# Point mutations in a minibinder against a Spirochaetia TIGR03067 domain-containing protein

The target was a TIGR03067 domain-containing protein from Spirochaetia.

Target sequence: MGGGPQSDQETPLVPVPESLEERYLGHWSQGEDSECSISLIIERNDAGELTFRLSGARTAVSGHANATEQWIYLDEVASANFDASAGVLVFRNQGGPDNEPAISECDEKVIVLVPGKR

Starting binder sequence: NNYSAEERLKDAIADTMQALHMVVIIPRATSEEHRRFWSMVLKAQRSPDALEEFIEFIRELARGNPEGERILDELQRLLEEYRRQ

Modelled complex:
Amino acid sequence: MGGGPQSDQETPLVPVPESLEERYLGHWSQGEDSECSISLIIERNDAGELTFRLSGARTAVSGHANATEQWIYLDEVASANFDASAGVLVFRNQGGPDNEPAISECDEKVIVLVPGKR
Amino acid sequence: NNYSAEERLKDAIADTMQALHMVVIIPRATSEEHRRFWSMVLKAQRSPDALEEFIEFIRELARGNPEGERILDELQRLLEEYRRQ
Repeated sequence: MGGGPQSDQETPLVPVPESLEERYLGHWSQGEDSECSISLIIERNDAGELTFRLSGARTAVSGHANATEQWIYLDEVASANFDASAGVLVFRNQGGPDNEPAISECDEKVIVLVPGKR
Repeated sequence: NNYSAEERLKDAIADTMQALHMVVIIPRATSEEHRRFWSMVLKAQRSPDALEEFIEFIRELARGNPEGERILDELQRLLEEYRRQ
């Protein structure tokens, strides 16, 4: 940042979102209502790019992520919608006619992920 | 074919829940209603009775919202169709 004065101004600071990506960072896991075991870790690599690690009971896949205000796309594997009001990441586990869902052992097509500890 | 009808119902829930969230939940609902919405979506995937409760919940929030009501009417129709099987 430019070298502005270090002195405090009395003006209230509005929290500045550092990036759209910050909302997605961390460890996400299924909430108590889901019957599936899902873990999604979103981190930055050394180059500052978003990456993901997605795990189910028998599934493990990783790659790059691309974020918007409301969506994060996990390569061509899956996507999730961020609901800021609920503080959750809504993971889409829906396959297509020619594609298996990302976590094929999970019968749920929509899985709510909450911020979690490992 | 109950298996096929069940999958169609689950797909309909998954296909429509984002639209219901955008149209009905985001404009009018509190943080608690946002969380309840997602909890009920999860349960609706497992049970026709839970789907009926979900529809009733969203319909109350969608009062006066024709787009939301149209989506709910389609879900209700699919639920009734499933139950006749």

All structures and effects on binding here were computed rather than measured, with each verdict reflecting how a structure predictor rated the interface.

## p.Ser31Phe

Ser31, in the binder's second helix, hydrogen-bonded to the backbone of target loop residue Ser85. With phenylalanine in its place, the mutant scored far below the starting design and could not be placed reliably on the target. Phenylalanine has no side-chain hydrogen-bond donor, so it probably gave up the bond while pushing a bulky ring against the loop.

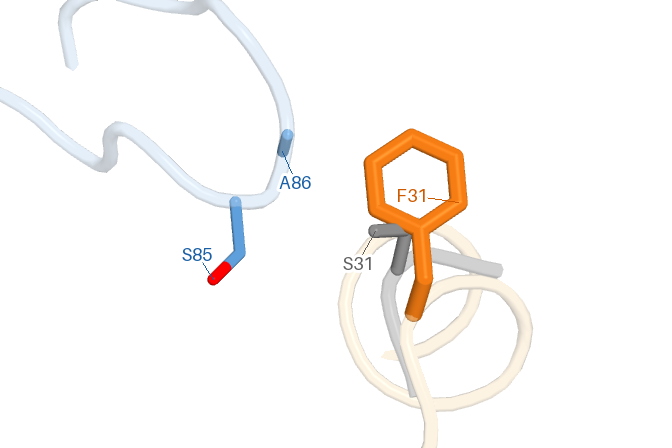
Close-up of p.Ser31Phe, with the old side chain in gray, the new one in orange, and target Ser85 and Ala86 in blue. The close-ups each come from a single predicted structure, whose polar contacts are dashed; the text counts only contacts that most of the models share.

## p.Gln45His

Further along the second helix, Gln45 hydrogen-bonded to the backbone of target Lys109 and Val110 and rested against Val110. Histidine here made a much poorer predicted binder than the starting design, with no trustworthy bound arrangement. Backbone partners have little freedom to move, and a shorter, stiffer imidazole likely could not meet them as glutamine's amide had.

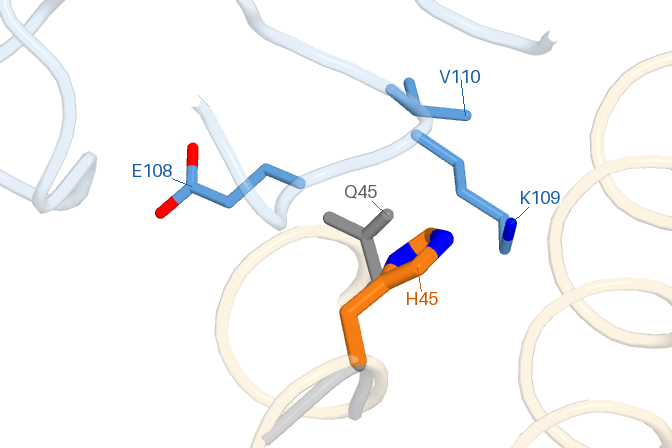
The p.Gln45His mutant laid onto the earlier design's pose, beside target Glu108, Lys109 and Val110.

## p.His34Tyr

The binder's His34, also in the second helix, hydrogen-bonded to target Asp83 and lay against Asp83, Ser85 and Ala86. The tyrosine mutant scored below the starting design.

Tyr34 still touched Asp83 and Ser85, but the hydrogen bond was gone, as was the contact between binder Arg35 and target Ala86. Several first-helix contacts shifted too. Tyrosine's hydroxyl probably lay too far out to replace histidine's ring nitrogen.

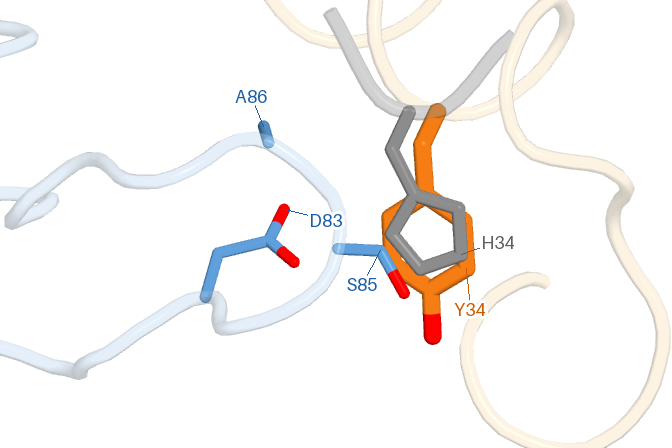
Target Asp83, Ser85 and Ala86 around p.His34Tyr.

## p.Gln18Lys

In the binder's first helix, Gln18 leaned on Trp71, a target strand residue. Changing it to lysine gave a design predicted to bind more weakly than the starting one. Its placement was too uncertain to read contacts from, but a positive charge may have been less welcome than a neutral amide with target Arg92 nearby.

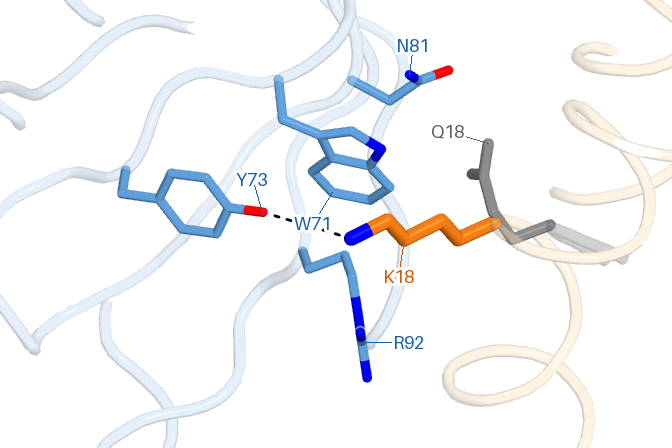
The p.Gln18Lys site with target Trp71, Tyr73, Asn81 and Arg92.

## p.His34Trp

This mutation put tryptophan in place of binder His34, the hydrogen-bond partner of target Asp83. It scored far below the starting design, and no dependable complex emerged. Tryptophan does carry a ring NH, so having a donor was apparently not enough. The larger ring may have been unable to aim it at Asp83 while fitting beside the target's Ser85 loop.

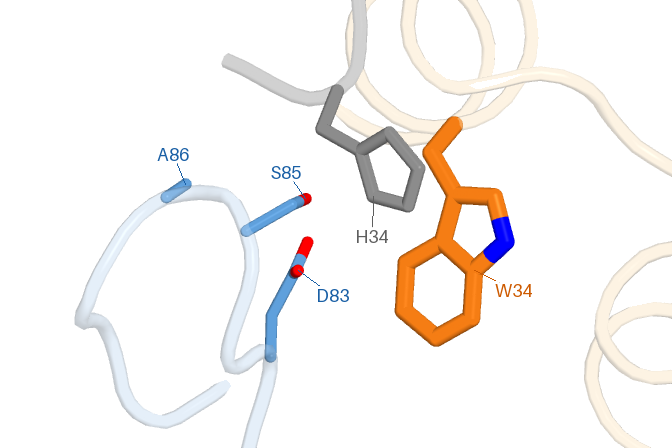
View of p.His34Trp with target Asp83, Ser85 and Ala86.

## p.Asp15Arg

Asp15, in the binder's first helix, hydrogen-bonded to target Gln94. Reversing its charge with arginine left predicted binding about level, and the starting design remained the current lead.

Arg15 only grazed Gln94. Among other shifts, binder Tyr3 gained contact with target Gly96 and Pro97, while binder Lys10 lost its salt bridge to target Asp107. The gains and losses may have roughly cancelled.

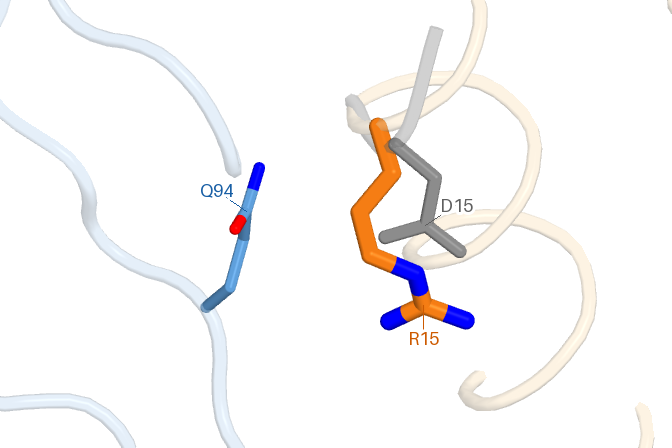
The p.Asp15Arg mutation next to target Gln94.

## p.Glu7Leu

Early in the first helix, Glu7 formed a salt bridge with target Lys109. The leucine mutant was predicted to bind far more tightly than the starting design and became the current lead.

Leu7 itself hardly reached Lys109. Binder Gln18 and Trp38 both gained contact with target Val110, while Gln18 left target Trp71 and the bridge from binder Lys10 to target Asp107 disappeared. These contacts did not clearly explain so large a gain. Leucine favors helices and may have helped the binder settle over Val110, while an exposed salt bridge is often worth little because water competes for both charges.

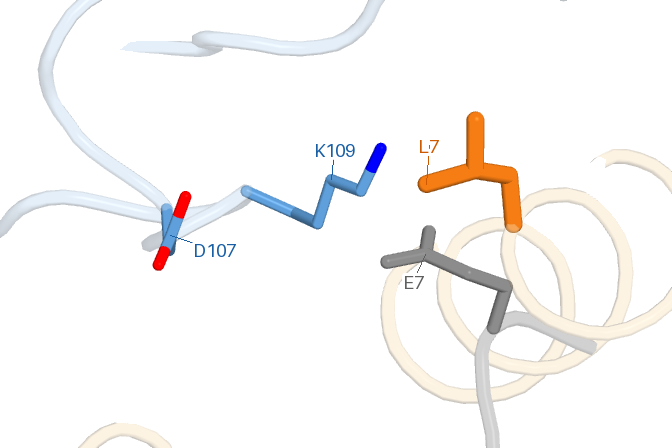
Target Asp107 and Lys109 near p.Glu7Leu.

## p.Arg46Glu

With Leu7 carried forward, glutamate replaced second-helix Arg46, which had formed salt bridges with target Glu35 and Glu108 and a hydrogen bond to the backbone of target Asp33. The result was a much poorer predicted binder than the current lead, lacking a well-defined position on the target. The likely cause was repulsion, since a negative side chain now faced an acidic patch.

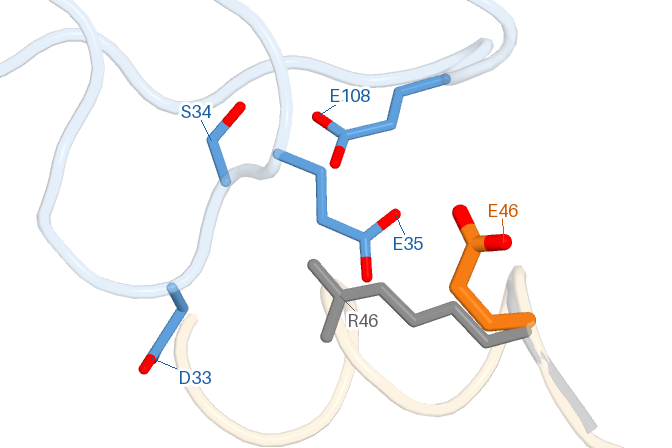
The p.Arg46Glu mutant superimposed on the earlier design's pose, with target Asp33, Ser34, Glu35 and Glu108.

## p.Asp11Met

Binder Asp11, a helical turn from Leu7, lay against target Lys109 and formed a salt bridge with it. Methionine at this position scored far below the current lead, and the prediction did not settle on a binding mode. With Glu7 already gone, the mutation removed the remaining acidic partner of Lys109, a role that a hydrophobic chain presumably could not fill.

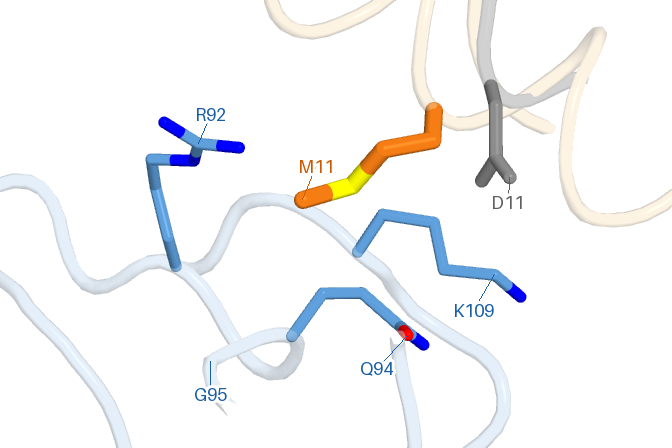
Close-up of p.Asp11Met among target Arg92, Gln94, Gly95 and Lys109.

## p.Asp11Thr

The same Asp11, paired with target Lys109 in the current lead, was next changed to threonine. Predicted binding was far weaker, and the docking was unreliable. Threonine is polar and close to aspartate in size, so together with methionine it pointed to the negative charge as the feature that mattered.

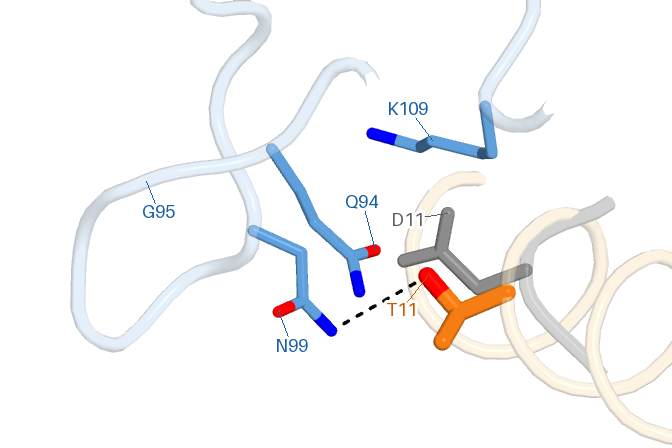
The p.Asp11Thr site with target Gln94, Gly95, Asn99 and Lys109.

## p.Lys10Arg

In the current lead, first-helix Lys10 only brushed target Lys109. Arginine there made a poorer predicted binder.

Arg10 formed a salt bridge with target Asp107 and hydrogen-bonded to its backbone. However, binder Gln18 lost its packing against target Val110, and binder His21 lost its packing against target Asp83. The new link at the edge may have drawn the helix away from more valuable central contacts.

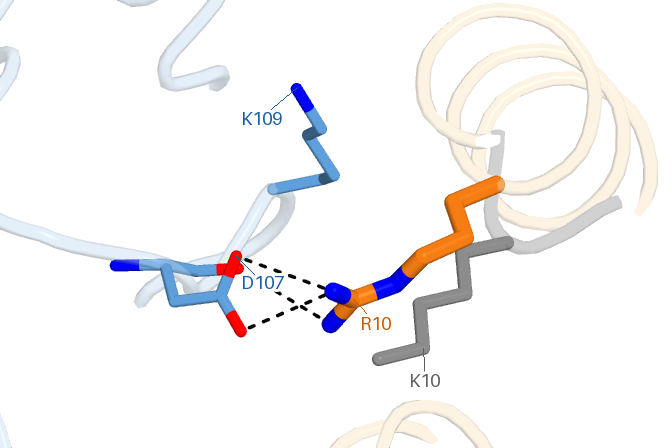
Target Asp107 and Lys109 alongside p.Lys10Arg.

## p.His34Arg

Arginine was substituted for binder His34, which still bonded to target Asp83 and touched Ser85 and Ala86. The mutant scored far below the current lead and yielded no credible bound structure, despite offering a charge complementary to Asp83. Tyrosine, tryptophan and arginine are all larger than histidine, which suggested that this site needed a compact donor at a particular distance.

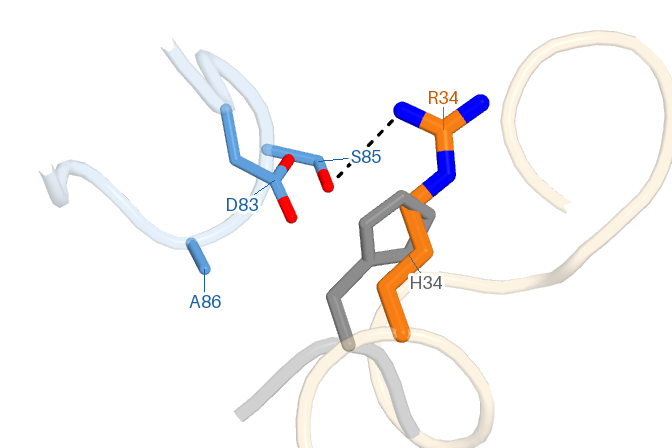
The p.His34Arg mutation beside target Asp83, Ser85 and Ala86.

## p.Asp15Val

In the current lead, binder Asp15 had a salt bridge to target Arg92 as well as its hydrogen bond to Gln94. The valine mutant was predicted to bind far more weakly, and its position on the target was unresolved. Valine can make neither interaction, and its branching suits helices poorly. Arginine may have been tolerated earlier because it is polar, or because the starting design had no Arg92 bridge to lose.

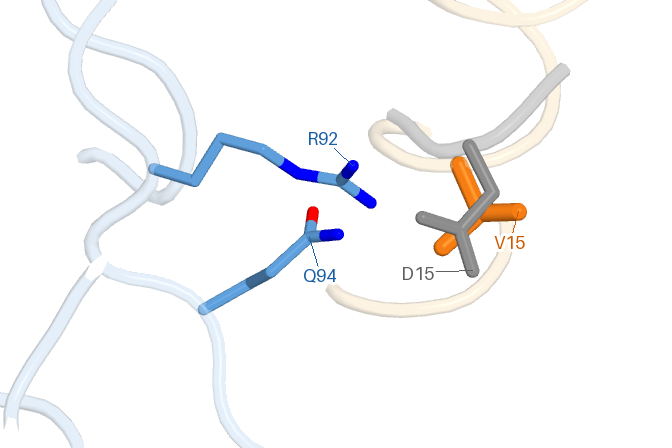
View of p.Asp15Val with target Arg92 and Gln94.

## p.Ile26Arg

Ile26, at the far end of the binder's first helix, had no consistent contact with the target. Its arginine mutant scored above the current lead and took over that role, carrying both Leu7 and Arg26.

Arg26 lay against target Gln70 and hydrogen-bonded to target Asn81 and the backbone of Phe82. A long side chain rich in donors probably extended the interface to polar groups that isoleucine could not use, without sacrificing an existing contact.

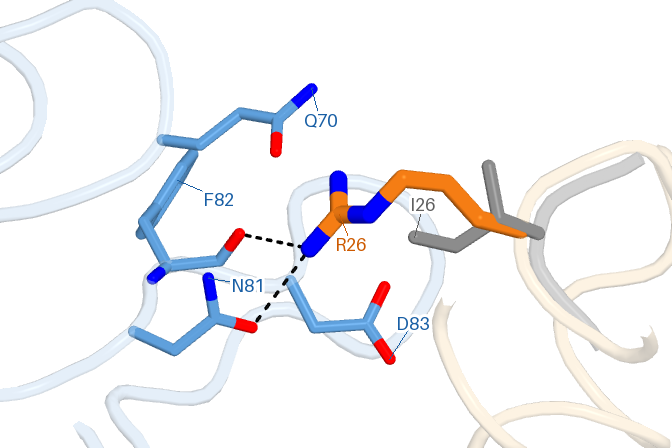
Target Gln70, Asn81, Phe82 and Asp83 around p.Ile26Arg.

## p.Gln45Glu

This mutation exchanged binder Gln45, bonded to the backbone of target Lys109 and Val110, for the similarly shaped glutamate. It was a much poorer predicted binder than the current lead, with no convincing placement. Glutamate cannot donate a hydrogen bond to a backbone carbonyl, and it brought negative charge near target Glu108. Taken with the histidine result, this implied that both glutamine's reach and its amide mattered.

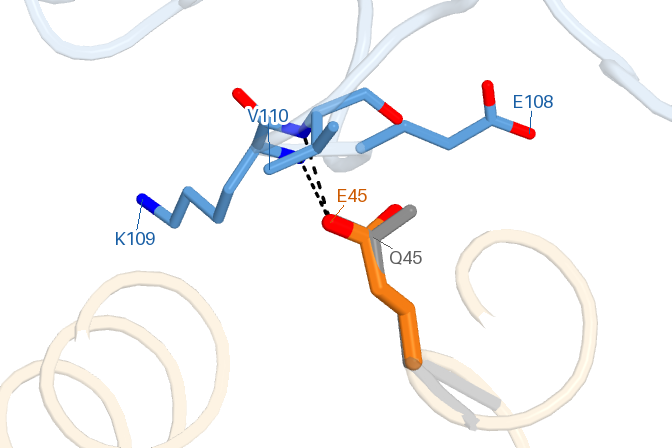
Close-up of p.Gln45Glu with target Glu108, Lys109 and Val110.

## p.Asp15Ala

Binder Asp15, still engaging target Arg92 and Gln94, was trimmed to alanine. The mutant scored far below the current lead.

Ala15 made no lasting contact with the target. Binder Asp11 also lost touch with target Gln94, and binder Arg26 lost its bond to the backbone of target Phe82. Because alanine suits helices well, the missing polar interactions were a likelier shared explanation for the alanine and valine results than helix stability.

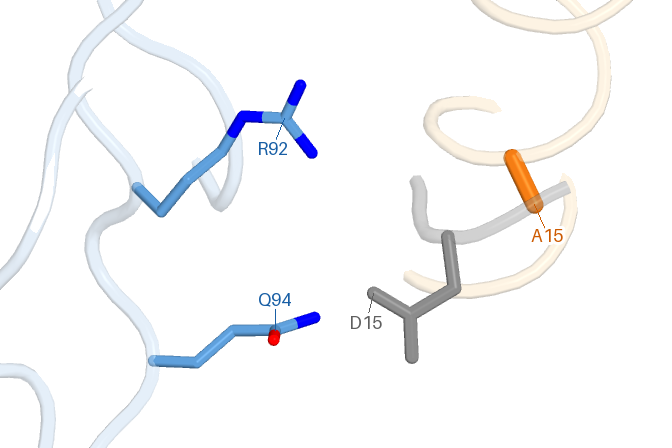
The p.Asp15Ala site beside target Arg92 and Gln94.

## p.Ser31Gln

Glutamine replaced binder Ser31, whose hydrogen bond went to the backbone of target Ser85. Predicted binding was essentially unchanged from the current lead, and the mutation was not kept.

Gln31 preserved that bond and added packing against Ser85. Binder Arg35 gained a bond to the backbone of target Ala86, while binder Arg46 lost packing against target Glu35. Set against phenylalanine, this suggested that the position could accept a longer, flexible side chain if the hydrogen bond survived.

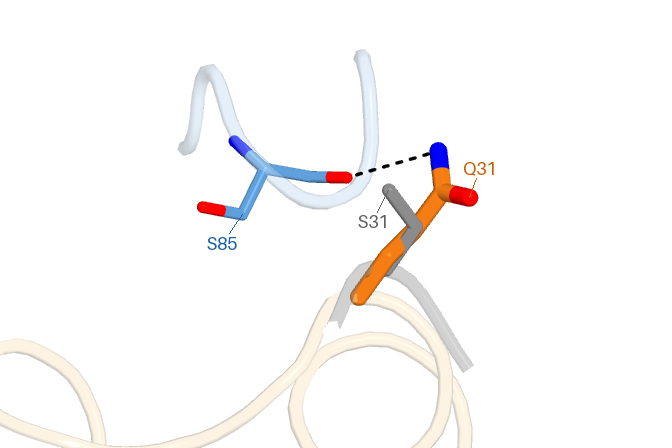
Target Ser85 next to p.Ser31Gln.

## p.His21Phe

First-helix His21 touched target Asp83 and hydrogen-bonded to it. With phenylalanine there, the design was predicted to bind more tightly than the current lead, and the mutation was kept.

Phe21 stayed against Asp83 without the hydrogen bond. Binder Gln18 moved from target Val110 to Trp71 and bonded to target Asn81, while binder Arg26 lost its own bond to Asn81 and binder Ala14 lost contact with target Lys109. The bond from His21 may have been dispensable because binder His34 and Trp38 still satisfied Asp83, leaving the phenyl ring free to favor a better seating of the helix.

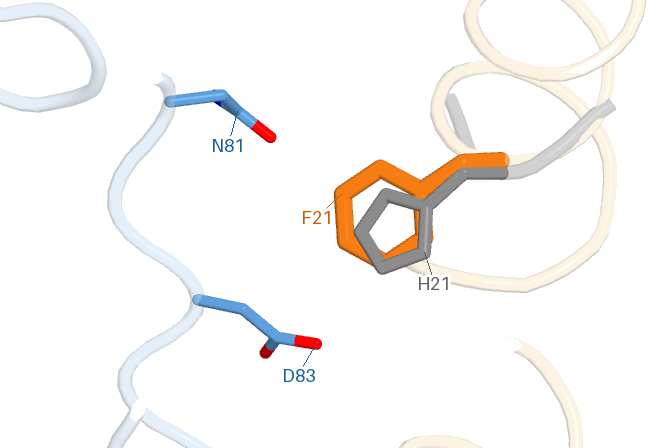
The p.His21Phe mutation with target Asn81 and Asp83.

## The design with p.Glu7Leu, p.His21Phe and p.Ile26Arg

The best design overall combined these three first-helix mutations. It scored far above the starting design, and its interface was predicted with confidence.

Final binder sequence: NNYSAELRLKDAIADTMQALFMVVIRPRATSEEHRRFWSMVLKAQRSPDALEEFIEFIRELARGNPEGERILDELQRLLEEYRRQ

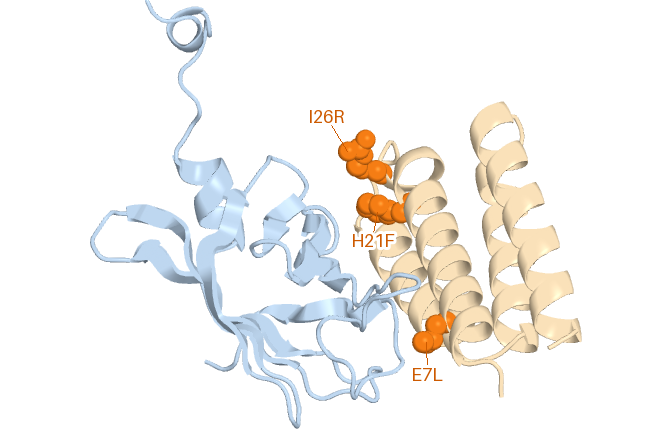
The whole final complex, with the target in pale blue, the binder in pale orange and the side chains that differ from the start as orange spheres.

## What the predictions favored against this target

On the binder's first helix, the predictions favored acidic side chains at Asp11 and Asp15, facing target Lys109 and Arg92, and a neutral amide at Gln18, beside target Trp71 and Asn81. They preferred leucine at position 7, phenylalanine at 21 and a long donor, arginine, at 26, reaching target Gln70.

On the second helix, they favored a hydrogen-bonding residue at 31, compact histidine at 34 for target Asp83, glutamine at 45 for the backbone of target Lys109 and Val110, and a positive charge at 46 for target Glu35 and Glu108. Binder Trp38, Val41 and Leu42 covered the hydrophobic patch of target Val90, Val110 and Val112, although no mutant tested them.

The changes to avoid were larger residues at binder position 34, a bulky nonpolar ring at 31, lysine at 18, histidine at 45, acids at 45 or 46, and uncharged replacements for Asp11 or Asp15. An added salt bridge was no guarantee of tighter predicted binding: arginine at position 10 gained one at the edge, lost packing nearer the center and scored lower.